Nanobody changes at the surface of HicB

The target, the bacterial protein HicB, has this sequence: MNSKHQKTLQAVFAKPISATIEWRRIELLLIGIGCQCVEGEGSRVSFLMNCHRLDLHRPHPGKEAKRYQVKDVQSFLVLIGVKP

The starting nanobody: QVQLQESGGGLVQPGGSLRLSCAASGSTLKIYASGWYRQTPGNQRELVATIFGAGFPFYADSLKGRFTISRENAENTVYLQMNSLKPEDTAIYYCKYVFERRRGRFDQYWGQGTQVTVSS

In silico complex, binder last:
């Protein structure tokens, strides 16, 4: 299965940590998995899954998630039970 | 308004099977994803499985191989086939639908929950 969501999930778990993943793909993956997306002030955004919370900043002006954000997304996915 | 009808829960012996279903009505919006979650007393609701509108499923790692999610597009119904059930699978199972209102905007709805009890 080579869906965009599967590719995004695989990319988030890539070694070494990727710097080329488009931020929008991460948002769409997390929403589809069931996370609530909550807008904060400025570029702040939170993803909520039950008691688990991931706080991030949308990249600006670029479109790619930074490596530390991808690591945080990876850790959050493991915490909520999602692996490639 | 969106309505979710869950069914298929109940009491089953260890090693048994159940098939949960959740039909969505009251919306003309495209289904982005739908899935199943479960909750035991004193614990947080946890992901079981979700399936995207294109039919791609995701499973909680601990449940791979025993549970299968599927969707019937013509009826806007998502199913969870649960096999080889164990007492630790006892929980309230909730369905959830995510609809795309417009690009980048989503509405999410939870079912009321259905009890699954695995006991001899």
């Amino acid at each position: 299965m080579n869906s965009k969501h599967q590719k995004t999930l695989q990319a988030v778990f890539a070694k070494p940590i990727s710097a080329t993943i488009e931020w929008r793909r991460i948002e769409l993956l997390l929403i589809g998995i069931g996370c609530q997306c909550v807008e904060g002030e400025g570029s702040r955004v939170s993803f909520l899954m039950n008691c688990h919370r991931l706080d991030l900043h949308r990249p600006h002006p670029g479109k790619e998630a930074k490596r530390y954000q991808v690591k945080d997304v990876q850790s959050f996915l493991v915490l909520i039970g999602v692996k490639p | 308004q969106v309505q979710l009808q869950e069914s298929g829960g109940g009491l089953v012996q260890p090693g048994g099977s159940l098939r949960l279903s959740c039909a969505a009505s009251g919306s003309t919006l495209k289904i982005y994803a739908s899935g199943w979650y479960r909750q035991t007393p004193g614990n947080q609701r946890e992901l079981v499985a979700t399936i995207f509108g294109a039919g791609f499923p995701f499973y909680a790692d601990s449940l791979k191989g025993r549970f299968t999610i599927s969707r019937e597009n013509a009826e806007n119904t998502v199913y969870l086939q649960m096999n080889s059930l164990k007492p630790e699978d006892t929980a309230i199972y909730y369905c959830k639908y995510v609809f795309e209102r417009r690009r980048g905007r989503f509405d999410q709805y939870w079912g009321q929950g259905t009890q699954v009890t695995v006991s001899s």

The site includes the target's helical residues His5, Gln6, Leu9 and Leu28 to Ile33, along with nearby strands, loops and both chain ends. Numbering is sequential along each chain, without an antibody scheme. All structures and binding effects here come from computer prediction, not from experiments. Each step is compared with the baseline, the best design so far.

Step 1. Q: Does the Y32N variant gain or lose predicted affinity? A: It loses affinity. Tyr32, in CDR1, hydrogen-bonds to target His5 and the Leu28 backbone while lying against Leu28, Ile31 and Gly32. With asparagine, no reliable complex emerges, probably because a short amide cannot both cover the helix and reach those partners.

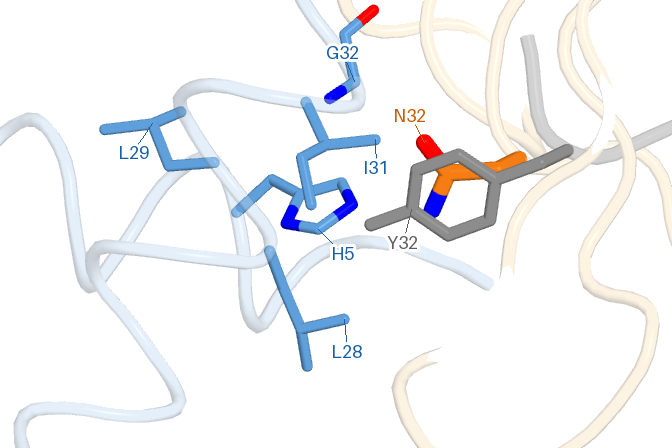
Y32N beside target His5, Leu28, Ile31 and Gly32, with the old side chain gray, the new one orange and target residues blue. Here and below, any dashes link polar atoms that lie close in one sampled model; the text follows the consensus of the predictions, so the two can differ.

Step 2. Q: Briefly, what does T50N do to modelled binding? A: It impairs it. Thr50, in CDR2, hydrogen-bonds to the backbone of target Gly32 and rests against Ile33. The variant's placement is uncertain. Asparagine can also donate a hydrogen bond, but has a different reach and lacks threonine's methyl group, which may matter here.

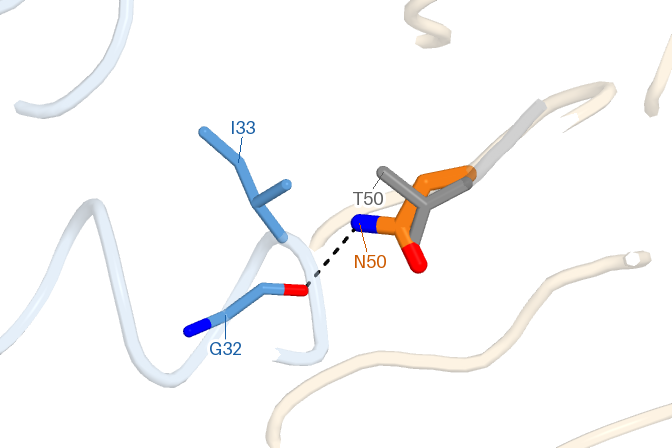
T50N near target Gly32 and Ile33.

Step 3. Q: Are F52M, A54D and V98I together good or bad for predicted binding? A: Good. In CDR2, Met52 keeps phenylalanine's contacts with target His5 and Gly32 but leaves Leu29, and Asp54 grazes Met1 and His5 where alanine had no steady partner. In CDR3, Ile98 settles against target Ile31, which the smaller valine only brushed. Binder Arg45 and Gln108 lose hydrogen bonds, so the gain may come from better fit, though this step cannot credit any single change. All three enter the baseline.

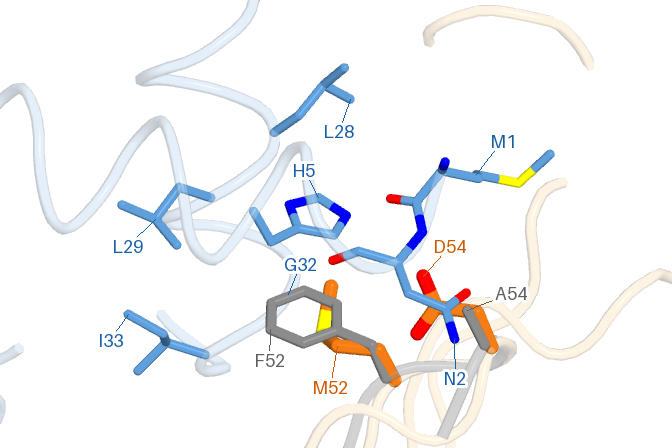
F52M and A54D near target Met1, His5, Leu29 and Gly32.

Step 4. Q: Is F58S expected to improve binding? A: No, it makes binding far worse. Phe58, in CDR2, covers target His5, Leu9, Leu29 and Ile33. Small, polar serine presumably leaves this largely hydrophobic patch bare, and no convincing pose remains.

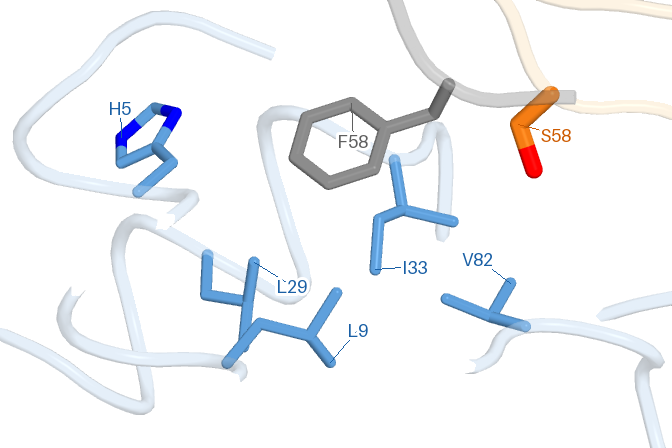
F58S with target His5, Leu9, Leu29 and Ile33.

Step 5. Q: What is the computed binding outcome of D54S? A: A reduction. Aspartate's faint contacts with target Met1 and His5 give way to an equally faint one with Ser3, and binder Tyr32 even regains a hydrogen bond to target His5. The contacts do not explain the loss, although a negative charge may suit the target's amino terminus.

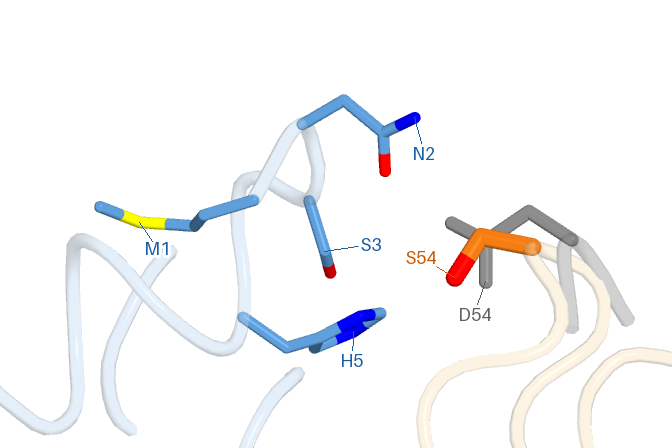
D54S near target Met1, Ser3 and His5.

Step 6. Q: Would A33L, K96G and G104D make the modelled binding worse or better? A: Much worse. In the baseline, CDR1's Ala33 sits against target Gly32, while in CDR3 Lys96 hydrogen-bonds to the Gly34 backbone and Gly104 skims Arg24. The variant cannot be placed with confidence. Leucine may crowd the helix, and glycine removes lysine's donor group, but their effects cannot be separated from that of Asp104.

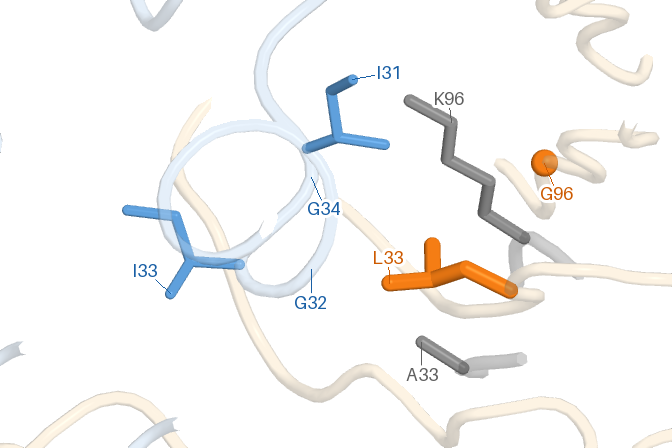
A33L and K96G near target Gly32 and Gly34.

Step 7. Q: Does a variant with Y32Q, F56Y and F58N gain or lose predicted affinity? A: It loses a great deal. Binder Tyr32 and Phe58 cover the target's helices, and Phe56, in CDR2, leans on target Gln6. No dependable arrangement survives. Trading two rings for amides echoes steps 1 and 4 and is the likely cause, leaving the effect of Tyr56 unknown.

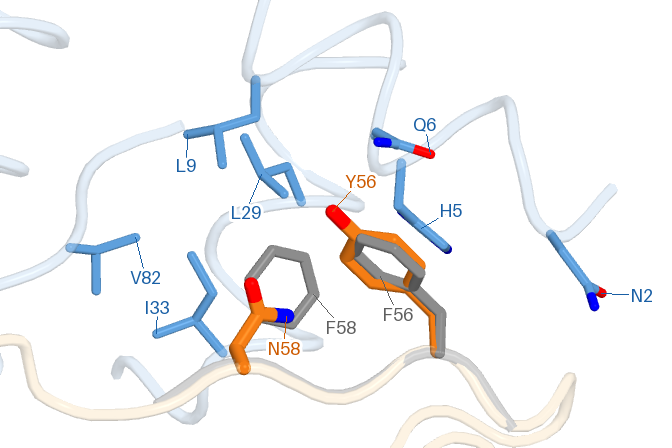
F58N and F56Y, overlaid on the baseline pose, near target Gln6, Leu9, Leu29 and Ile33.

Step 8. Q: In brief, how do K30R, Y32N and R101L affect computed binding? A: They impair it severely. Neither Lys30 in CDR1 nor Arg101 in CDR3 has a steady target partner, whereas Tyr32 bonds to the backbone of target Leu28 and covers Ile31 and Gly32. The pose again becomes uncertain. Given step 1, losing tyrosine is the main suspect.

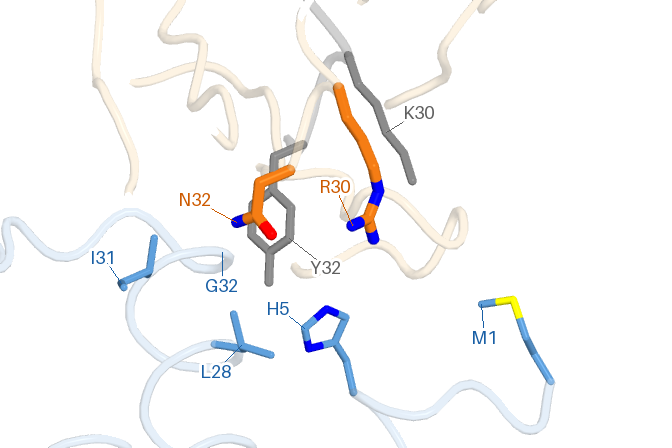
Y32N and K30R with target His5, Leu28, Ile31 and Gly32.

Step 9. Q: Good or bad for predicted binding: M52F? A: Very bad. Met52 fits against target His5 and Gly32, and restoring phenylalanine leaves no trustworthy pose. The starting design accommodates that ring, so the preference seems to depend on context: with Asp54 and Ile98 present, a flexible chain may fit more easily.

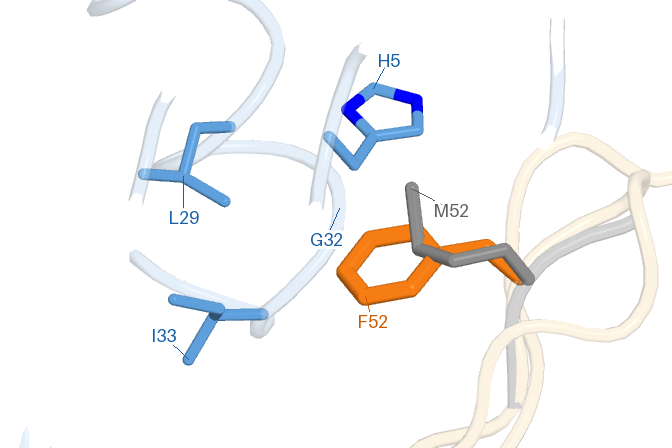
M52F, overlaid on the baseline pose, beside target His5 and Gly32.

Step 10. Q: Does I98M improve modelled binding? A: No, it makes binding worse. Both side chains lie against target Ile31, but binder Thr50 loses its contact with target Ile33. Compact, branched isoleucine may seat the binder better than the more mobile methionine.

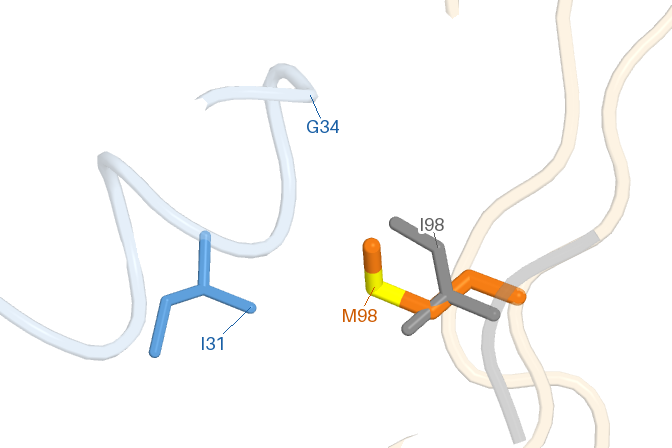
I98M near target Ile31 and Gly34.

Step 11. Q: What binding outcome is predicted for Y32F, M52Q and D54Y? A: A large reduction. Phenylalanine lacks the hydroxyl available for bonding to target Leu28, glutamine puts a polar group where methionine meets target His5 and Gly32, and tyrosine replaces a small acid near target Met1. Any of these could explain why the complex is no longer well defined.

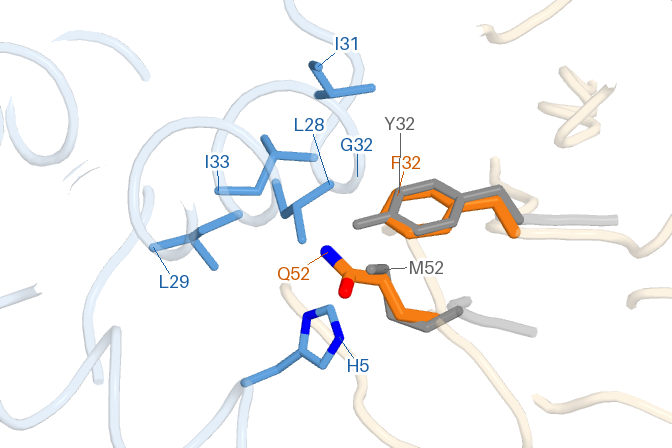
M52Q and Y32F near target His5, Leu28, Ile31 and Gly32.

Step 12. Q: Would Q108H make the computed binding worse or better? A: Better. Gln108, in CDR3, only grazes target Cys35, whereas histidine rests against Gln36, perhaps because its flat ring offers that strand a broader surface. Framework Arg45 also recovers its backbone hydrogen bond to target Asn50. His108 joins the baseline.

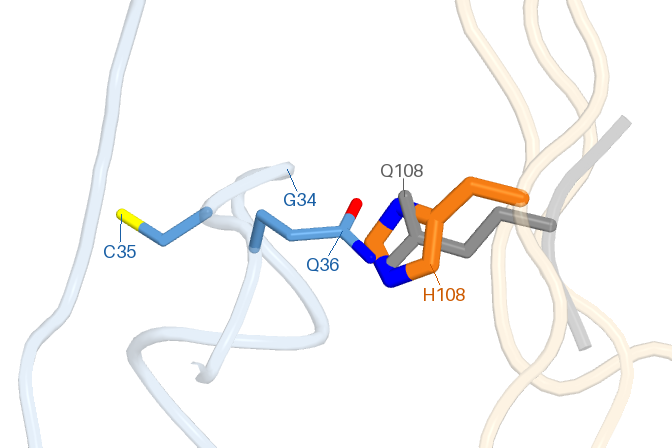
Q108H beside target Cys35 and Gln36.

Step 13. Q: Is F58I predicted to gain or lose affinity? A: It gains a great deal. Isoleucine gives up the ring's contacts with target His5, Leu9 and Leu29, keeps Ile33 and adds Val82. Binder Phe56 now reaches target Leu9, while Thr50 leaves target Ile33. Taken with step 4, this suggests that the position needs a hydrophobic group, and that a smaller, branched one lets CDR2 settle better. Ile58 is carried forward.

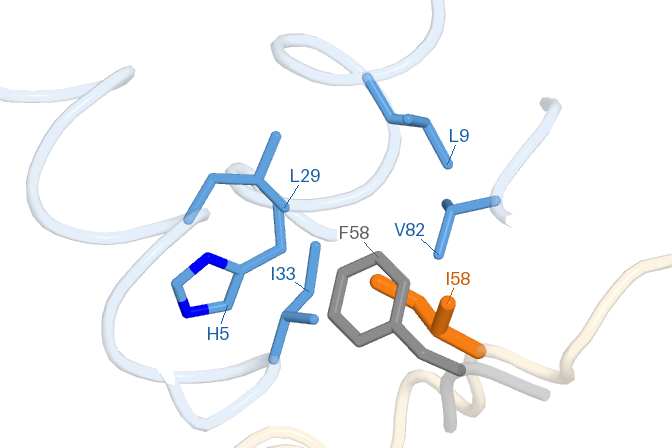
F58I among target His5, Leu9, Leu29, Ile33 and Val82.

Step 14. Q: Briefly, what do F56Q, I58F and Y59E do to expected binding? A: They impair it greatly. Phe56 spans target Met1, Ser3, His5, Gln6 and Leu9; glutamine keeps only Ser3 and Gln6, though it hydrogen-bonds to both. Phe58 returns to target His5, Leu9 and Leu29, leaving Ile33 and Val82, and Glu59, like tyrosine, just brushes target Gly81. The new hydrogen bonds apparently cannot offset the lost packing and the reversal of step 13.

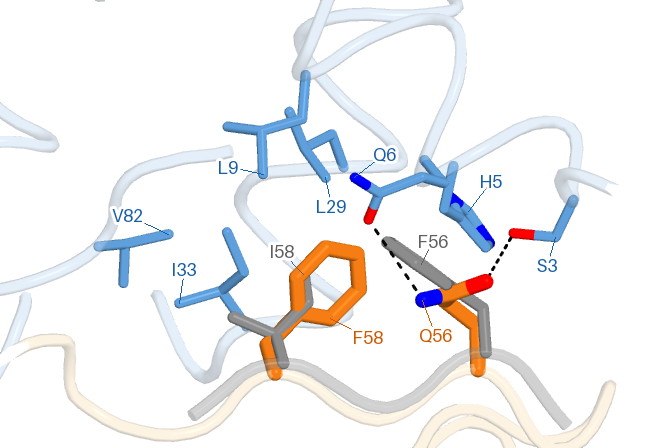
F56Q and I58F near target Ser3, Gln6, Leu9, Ile33 and Val82.

Step 15. Q: Is D54N good or bad for modelled binding? A: Bad. In this baseline, Asp54 hydrogen-bonds to target Ser3, which asparagine hardly reaches. Binder Phe56 also loses target Met1, Ser3 and Leu9, although Thr50 regains Ile33. Since asparagine is similar in size, and serine also falls short, the negative charge probably matters.

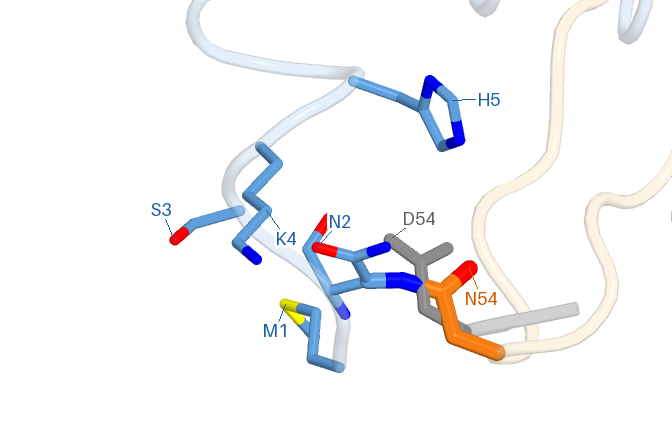
D54N near target Met1, Ser3 and His5.

Step 16. Q: Do M52Y, I58L and G104D improve predicted binding? A: No, they make it far worse, with no credible pose. Met52 fits against target His5, Gly32 and Ile33, Ile58 meets Ile33 and Val82, and Gly104 lies at the fringe by Arg24. A ring at binder position 52 recalls step 9, but leucine's different branching or the added acid may also contribute.

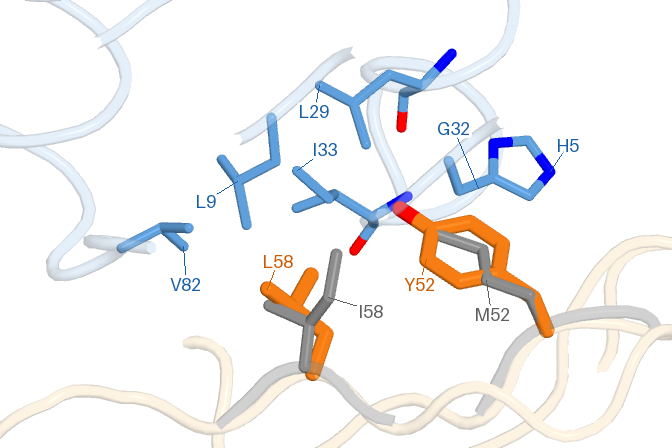
M52Y and I58L, overlaid on the baseline pose, near target His5, Gly32, Ile33 and Val82.

The best design is that of step 13, carrying F52M, A54D, F58I, V98I and Q108H. It has a confidently modelled interface and is predicted to bind far better than the start.

Its sequence: QVQLQESGGGLVQPGGSLRLSCAASGSTLKIYASGWYRQTPGNQRELVATIMGDGFPIYADSLKGRFTISRENAENTVYLQMNSLKPEDTAIYYCKYIFERRRGRFDHYWGQGTQVTVSS

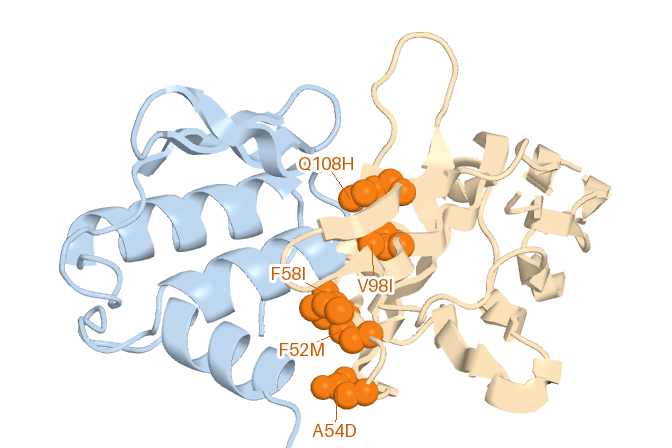
The final complex, with the target pale blue, the binder pale orange and side chains that differ from the start as orange spheres.

The predictions favor a binder that closely covers the target helix from Leu28 to Ile33 and hydrogen-bonds to its exposed backbone. On the binder, that means a tyrosine at 32, threonine at 50, flexible methionine at 52, and branched isoleucines at 58 and 98. Asp54 and His108 suit the edges, by target Ser3 and Gln36. Ala33, Phe56 and Lys96 also hold the modelled interface, but are changed only in combinations, and the contacts of binder Tyr37, Arg45, Asp61 and Phe106 go untested. The predictions disfavor small polar residues at 32 and 58, asparagine at 50, a ring at 52 in the later designs, methionine at 98, and serine or asparagine in place of Asp54.